Q: The target is a phage tail terminator protein from Alteromonadales: MNYLALGELLISRLTDITEFIDVLSGEQLSKVTEENLSTPAAHVVYLGDAIDKTAQGGVISKIKQRWMVVIAVQTFDSRDAQQEAGELMGKVFEQLQGWKPAPEFTNLHRESAGTPPLYKNGYGYFPLLFTTHMTIKGKRT

The starting binder is a nanobody, numbered sequentially along its chain: QVQLVETGGGLVQPGGSLRLSCTASGFRVSRRVMTWYRQAPGKQRELVAVIYYSGSYTNYTDSVRGRFTISRDNTKNMVYLQMNSLKPEDTAVYYCNVYQSSSWGQGTQVTVSS

In silico complex, binder last:
Amino acid sequence: MNYLALGELLISRLTDITEFIDVLSGEQLSKVTEENLSTPAAHVVYLGDAIDKTAQGGVISKIKQRWMVVIAVQTFDSRDAQQEAGELMGKVFEQLQGWKPAPEFTNLHRESAGTPPLYKNGYGYFPLLFTTHMTIKGKRT
Amino acid sequence: QVQLVETGGGLVQPGGSLRLSCTASGFRVSRRVMTWYRQAPGKQRELVAVIYYSGSYTNYTDSVRGRFTISRDNTKNMVYLQMNSLKPEDTAVYYCNVYQSSSWGQGTQVTVSS
Repeated sequence: MNYLALGELLISRLTDITEFIDVLSGEQLSKVTEENLSTPAAHVVYLGDAIDKTAQGGVISKIKQRWMVVIAVQTFDSRDAQQEAGELMGKVFEQLQGWKPAPEFTNLHRESAGTPPLYKNGYGYFPLLFTTHMTIKGKRT
Repeated sequence: QVQLVETGGGLVQPGGSLRLSCTASGFRVSRRVMTWYRQAPGKQRELVAVIYYSGSYTNYTDSVRGRFTISRDNTKNMVYLQMNSLKPEDTAVYYCNVYQSSSWGQGTQVTVSS
């Protein structure tokens, strides 16, 4: 089992949004430079999990995974970036809110990202947080 | 324009083999989770196989596990389904698609004669 398989499902799903020049995995925002960034882009970032419940002596776990989609746009001024990002956010919500990624995951839920947009080096970064649940069963033997 | 063209179907005896091909145009399969579905007469379309774009993960519906193999060729922008030990119940129109896409090609007919 690839525990982070949702990353590939997210990238495949978001690739339907043709306005994105690229949809990328595993990158941190601080490592992107304006020379290497093709915009508009989406970055799919795993933020970790939480264990909701265990059973059968720890053999069974119900787990909540947290995934962030970061929309990157180039800024000419903040108004242009906000309008472009807002349109892209709407398309991302349409694709991901309530989406069932695969049988082992529950539908995605949007949660507040807890951070404001970041503007750096001529780019705006707009974080969107999504969560899903899954059940993991260990092998005793 | 996004297009998927399925080929390789035909009439085969039980126990035989076929290899289906899917040619994609208008997008790159290298960044997509790709699938094969099938639809028998009077039945709903069902997922048969899935392949993730990293190539490390594939999965199959139980009725075909061990008999069918999904694969991809990113340089040719193609997806394949190798079908071995075919049974009459495998008779259907087979479709390739991006996972959970609602946009379908014409499919390719597979008929396993009894």

A: Every structure and effect on binding described here is computed, not measured.

Q: Could glutamine in place of Tyr57, in the binder's CDR2, weaken the interaction with the target?

A: Unlikely; it is predicted to strengthen it. The starting design has no dependable placement on the target, whereas this variant settles into one, with Gln57 just brushing target Asn2 and Ala5. So light a contact hardly explains the gain; perhaps the bulky ring is in the way. This variant becomes the reference, on which further edits are made.

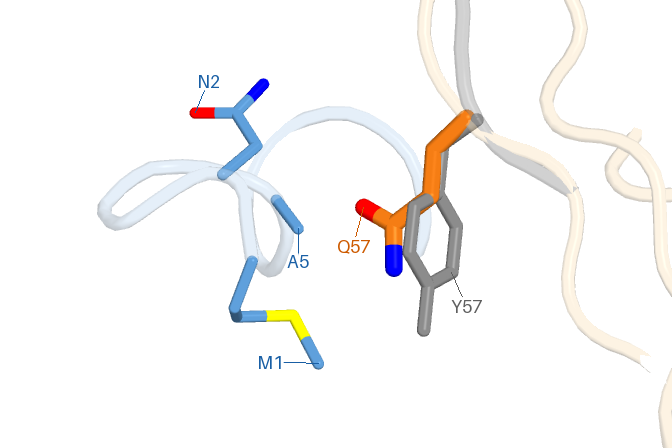
Glutamine in place of Tyr57 near target Met1, Asn2 and Ala5, with the old side chain gray, the new one orange and target residues blue. These views use one predicted model apiece and draw its polar contacts as dashes; the description keeps to bonds found in a majority of the models.

Q: Would tyrosine in place of Gln100, in CDR3, make predicted binding weaker than the reference's, or stronger?

A: Much weaker, most likely. Gln100 lies against target Trp99 and hydrogen-bonds to it and to the backbone of target Lys100. With tyrosine, the binder has no clear placement. A rigid ring probably cannot reproduce the bonding geometry of the flexible amide.

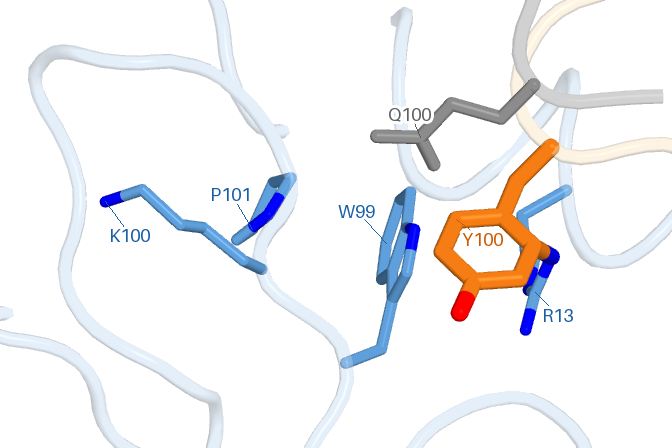
Tyrosine in place of Gln100, with target Arg13, Trp99, Lys100 and Pro101.

Q: Should leucine in place of both Tyr52 and Tyr99 be considered a downgrade?

A: Yes, a large predicted downgrade. In the reference, Tyr52 of CDR2 rests on Ala5, Glu8 and Leu9 of a target helix. Tyr99 of CDR3 covers target Leu9 and Pro101 and hydrogen-bonds to that proline's backbone. The variant no longer docks reliably. Leucine offers neither a flat face nor a hydroxyl, but this step cannot say which edit does the harm.

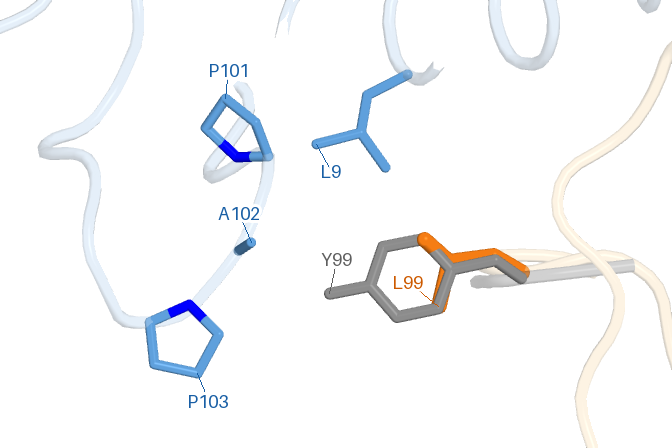
Leucine in place of Tyr99, overlaid on the reference pose, with target Leu9, Pro101, Ala102 and Pro103.

Q: Estimate whether phenylalanine in place of Tyr99 improves, impairs or maintains binding.

A: It likely impairs it severely. Phenylalanine keeps the ring that meets target Leu9 and Pro101, yet the binding mode becomes uncertain. Only the hydroxyl is missing, which suggests that its hydrogen bond to the Pro101 backbone is an important anchor.

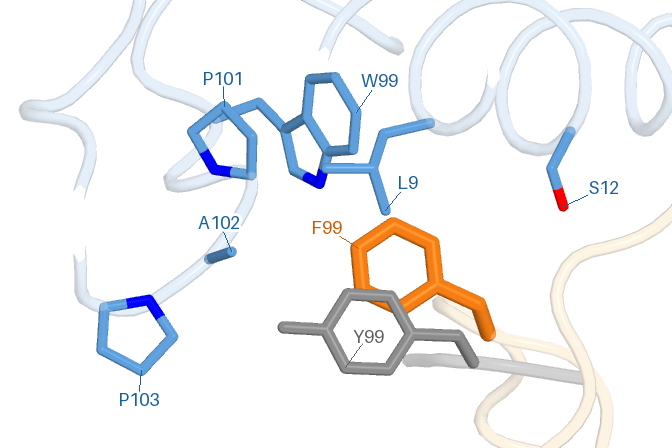
Phenylalanine in place of Tyr99, overlaid on the reference pose, with target residues including Leu9, Trp99 and Pro101.

Q: Could glycine in place of Gln100 weaken the interaction?

A: Yes, it likely weakens it greatly. Glycine has no side chain to reach target Trp99 or Lys100, it may loosen CDR3, and no convincing complex emerges. Since both a larger and a smaller residue fare badly, glutamine's particular reach and polar tip seem to matter.

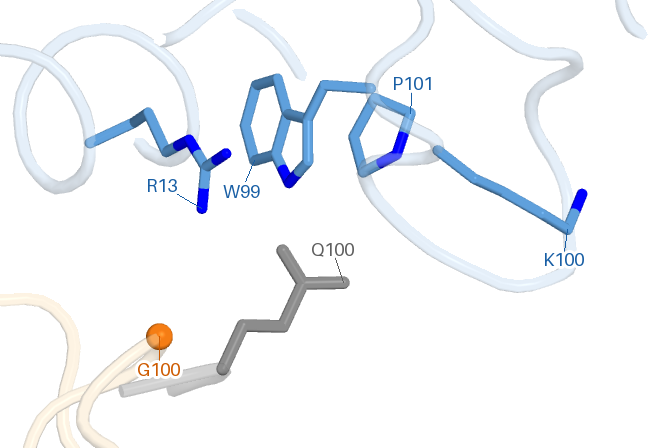
Glycine in place of Gln100, with target Arg13, Trp99, Lys100 and Pro101.

Q: Would the variant with histidine in place of Arg32, in CDR1, be predicted to bind more weakly or more strongly?

A: Far more weakly, most likely. Arg32 runs along target Ser12 and Thr15, hydrogen-bonds to the Ser12 backbone and forms a salt bridge with target Asp16. Histidine leaves the binder without a settled position. Being shorter and mostly neutral, it is presumably a poor partner for that aspartate.

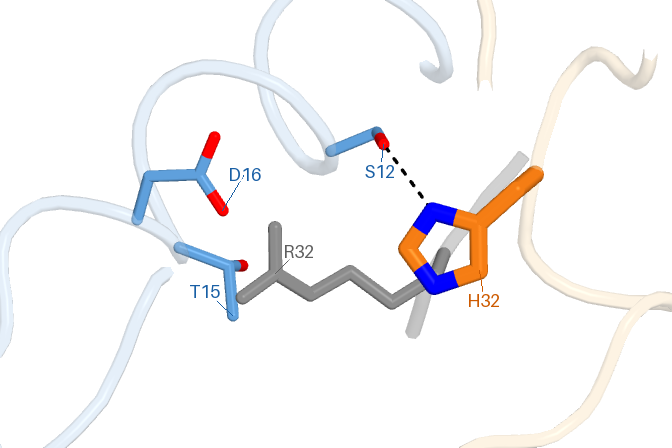
Histidine in place of Arg32, with target Ser12, Thr15 and Asp16.

Q: Is asparagine in place of Arg31, together with leucine in place of Arg32, a downgrade?

A: Yes, a steep one is predicted. Arg31 pairs with Asp22 on a target strand and hydrogen-bonds to the backbone of neighboring Val23, while Arg32 pairs with target Asp16. The variant has no reliable pose. Removing the positive charges that face this acidic patch is a plausible cause, though the edits cannot be judged separately.

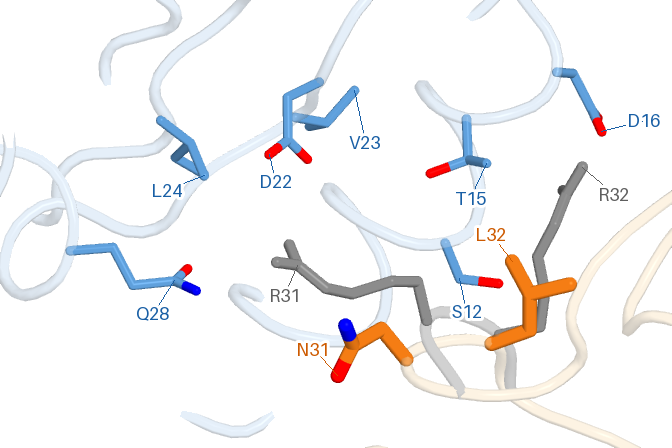
Asparagine in place of Arg31 and leucine in place of Arg32, overlaid on the reference pose, with target residues including Asp16, Asp22 and Val23.

Q: Estimate what leucine in place of Tyr99 does to binding on its own.

A: It likely impairs it badly. Both the ring against target Leu9 and the hydroxyl reaching target Pro101 are gone, and the docking is again uncertain. This edit is enough to account for the earlier double-leucine result, so the tolerance of binder position 52 remains unknown.

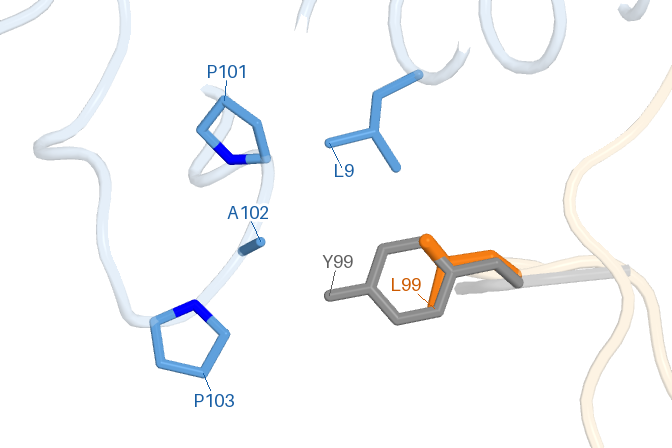
Leucine in place of Tyr99, overlaid on the reference pose, beside target Leu9, Pro101, Ala102 and Pro103.

Q: Could histidine in place of Val33, in CDR1, weaken the interaction?

A: Yes, it likely weakens it a great deal. Val33 sits against target Leu9 and Ser12, close enough for its own backbone to hydrogen-bond to Ser12. With histidine, no well-defined complex forms. A larger, polar ring may prevent that close approach to the helix.

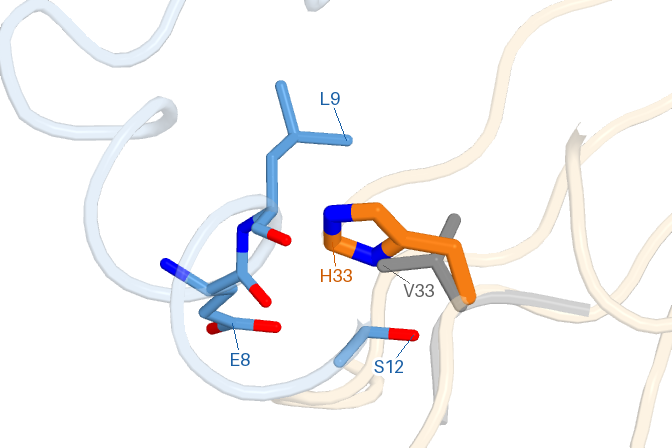
Histidine in place of Val33, overlaid on the reference pose, with target Glu8, Leu9 and Ser12.

Q: Would arginine in place of Tyr53, with alanine in place of Ser54, be expected to give weaker or stronger binding?

A: Weaker, most likely. These CDR2 residues hydrogen-bond to target Glu8 through their backbones, and Ser54 also uses its hydroxyl. Tyr53 leans on target Glu8 and Ile11. The variant's placement is unclear. Arginine might seem a natural partner for glutamate, but any attraction apparently fails to repay the combined loss of ring and hydroxyl.

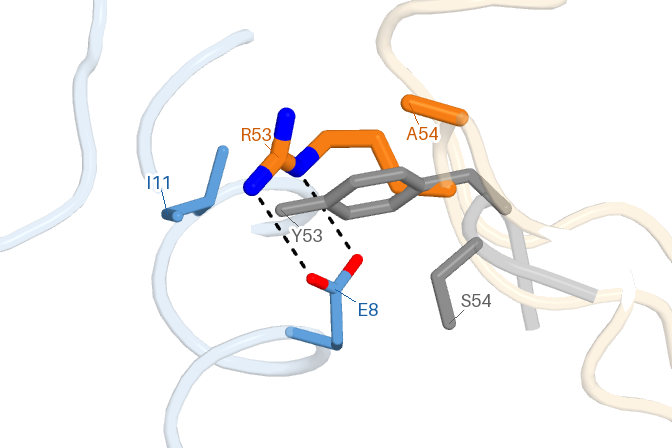
Arginine in place of Tyr53 and alanine in place of Ser54, with target Glu8 and Ile11.

Q: Should glycine in place of Arg31, with lysine in place of Arg32, count as a downgrade?

A: Yes, a major one is expected. Glycine gives up the links to target Asp22 and Val23. Lysine keeps a charge for target Asp16 but lacks arginine's broad hydrogen-bonding head. The binder finds no dependable position, and either edit could be responsible.

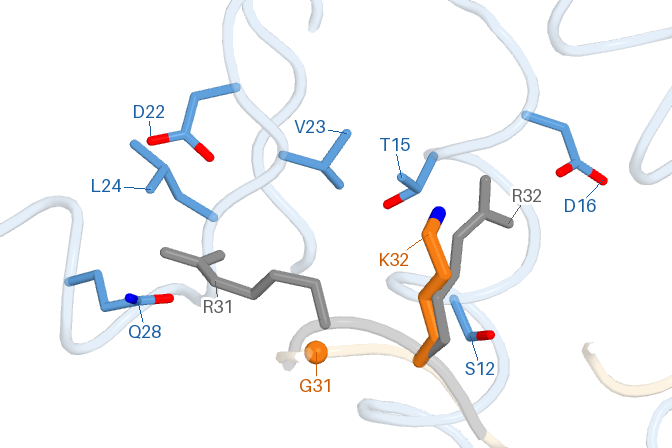
Glycine in place of Arg31 and lysine in place of Arg32, overlaid on the reference pose, with target residues including Ser12, Asp16 and Asp22.

Q: Estimate whether leucine in place of Val33 improves, impairs or maintains binding.

A: It likely impairs it sharply. Leucine preserves the hydrophobic character facing target Leu9 and Ser12, yet the pose becomes doubtful, as with histidine. Size or shape is the probable common cause, with room for compact valine and little more.

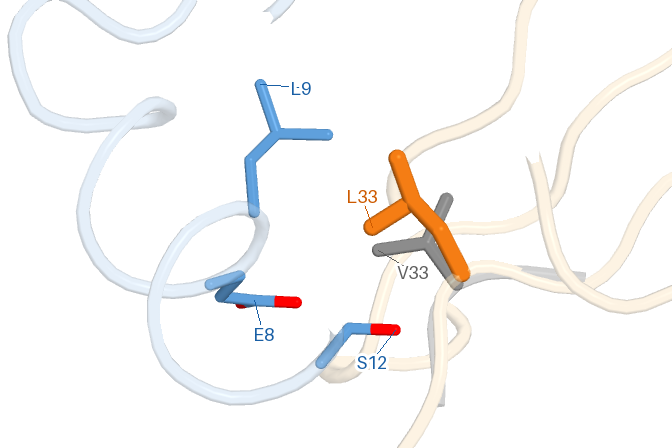
Leucine in place of Val33, overlaid on the reference pose, with target Glu8, Leu9 and Ser12.

Q: Could lysine in place of Tyr53, with arginine in place of Ser54, weaken the interaction?

A: Yes, it likely weakens it drastically. The reference's hold on target Glu8 and Ile11 gives way to no clear arrangement. Even with more positive charge on offer, this site seems to prefer short-range hydrogen bonds and nonpolar packing to long, charged side chains.

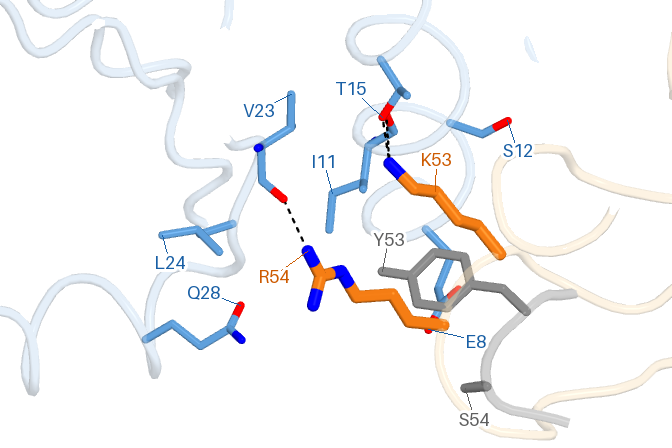
Lysine in place of Tyr53 and arginine in place of Ser54, with target residues including Glu8, Ile11 and Ser12.

Q: Would lysine in place of Arg31, with leucine in place of Tyr53, make predicted binding weaker or stronger?

A: Much stronger, most likely. Lys31 keeps the salt bridge to target Asp22 and the bond to the Val23 backbone. Leu53 keeps the backbone bond to target Glu8 and the packing against Glu8 and Ile11. Elsewhere, binder Gln57 now rests on target Asn2, while Tyr52 slips off target Ala5, Ser54 loses its side-chain bond to Glu8, and Gln100 stops packing against target Trp99.

These contacts do not explain so large a gain, and neither edit can take the credit alone. Both are carried into the new reference.

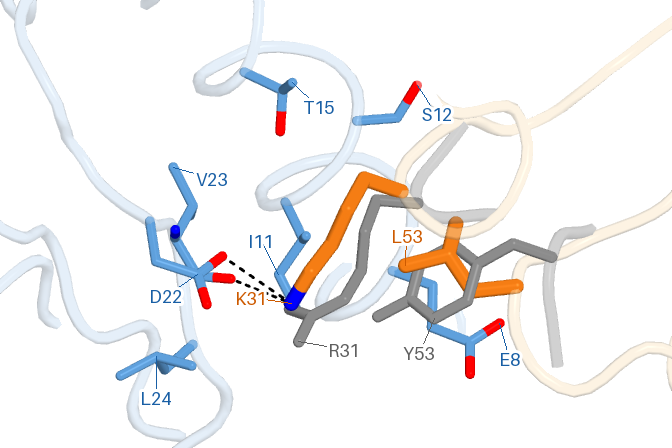
Lysine in place of Arg31 and leucine in place of Tyr53, with target residues including Glu8, Ile11, Asp22 and Val23.

Q: Is lysine in place of Leu53 a downgrade from this reference?

A: Yes, a large predicted downgrade. Leu53 nestles against target Glu8 and Ile11, whereas the lysine variant cannot be placed with confidence. A positive residue here is now unfavorable without any accompanying edit, probably because a charge is costly to bury beside isoleucine.

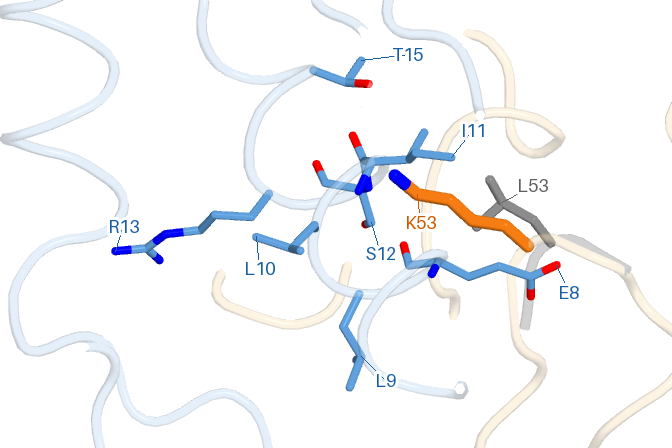
Lysine in place of Leu53, overlaid on the reference pose, with target residues including Glu8, Ile11 and Ser12.

Q: Estimate how arginine in place of Met34, in CDR1, affects binding.

A: It likely impairs it. Neither residue touches the target consistently. Binder Arg28 gains a bond to the backbone of target Ile21 and contact with Asp22, while Ser54 loses its backbone bond to target Glu8. Position 34 usually points into a nanobody's core, so a charge there may disturb the loops.

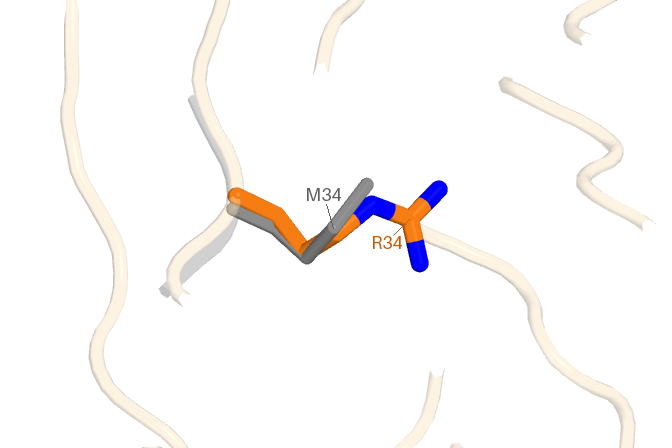
Arginine in place of Met34, with no target residue near enough to draw.

Q: Could tryptophan in place of Leu53 weaken the interaction?

A: Yes, it likely weakens it greatly. Yet Trp53 keeps leucine's contacts with target Glu8 and Ile11, and others appear: binder Lys31 meets Ile11, Tyr52 regains target Ala5, and the Ser54 side chain bonds to Glu8 again. The contacts do not explain the loss, though the bulky indole may strain the fit. Leucine stays.

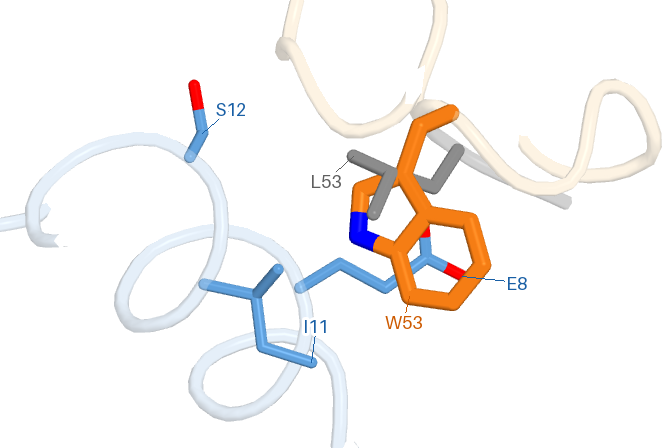
Tryptophan in place of Leu53, with target Glu8, Ile11 and Ser12.

Q: Would phenylalanine in place of Val29, in CDR1, be predicted to give weaker or stronger binding?

A: Stronger, most likely. Neither side chain has lasting contact with the target, but neighboring Arg28 now lies against target Thr15 and hydrogen-bonds to the backbones of target Thr15 and Phe20. Binder Ser54 loses its backbone bond to target Glu8. Phenylalanine may shape CDR1 from within so that Arg28 faces the target. The edit joins the reference.

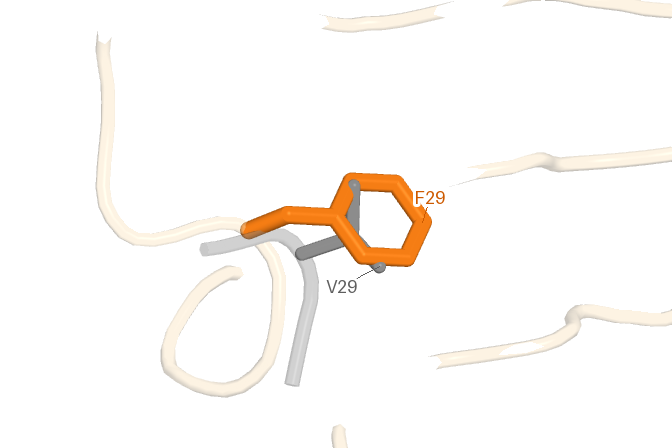
Phenylalanine in place of Val29, with no target residue near enough to draw.

Q: Which design comes out best overall?

A: The one with Phe29, Lys31, Leu53 and Gln57, predicted to bind far better than the start and in a well-defined pose: QVQLVETGGGLVQPGGSLRLSCTASGFRFSKRVMTWYRQAPGKQRELVAVIYLSGSQTNYTDSVRGRFTISRDNTKNMVYLQMNSLKPEDTAVYYCNVYQSSSWGQGTQVTVSS

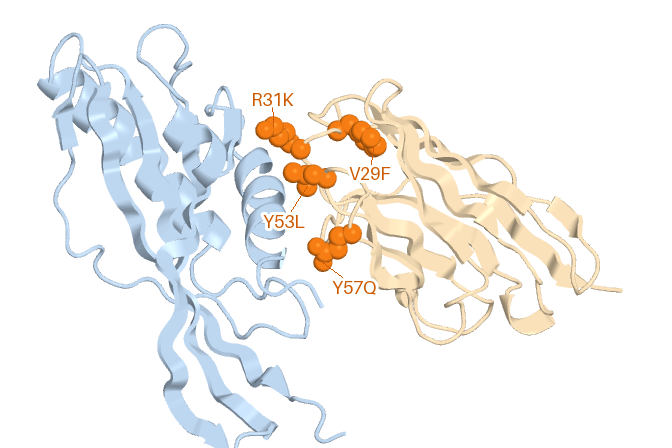
The whole final complex, with the target pale blue, the binder pale orange and side chains that differ from the start as orange spheres.

Q: What does this target want from a binder?

A: The predictions favor a positively charged CDR1. Lys31 pairs with target Asp22, Arg32 reaches across target Ser12 and Thr15 to Asp16, and Arg28 bonds to the target backbone at Thr15, Phe20 and Ile21, perhaps helped by binder Phe29. Position 33 suits a compact valine against target Ser12.

In CDR2, they favor uncharged packing along the helix: Tyr52 on target Ala5, Glu8 and Leu9, and a medium-sized hydrophobic residue, Leu53, on target Glu8 and Ile11. Gln57 supplies an amide that hydrogen-bonds to target Asn2. In CDR3, they favor Tyr99, with its ring on target Leu9 and its hydroxyl at the Pro101 backbone, and Gln100, bonding to target Trp99 and the Lys100 backbone.

They disfavor stripping charge from binder positions 31 and 32, enlarging 33, putting arginine at 34, putting positive charge or tryptophan at 53, and giving up the hydroxyl at 99 or the amide at 100.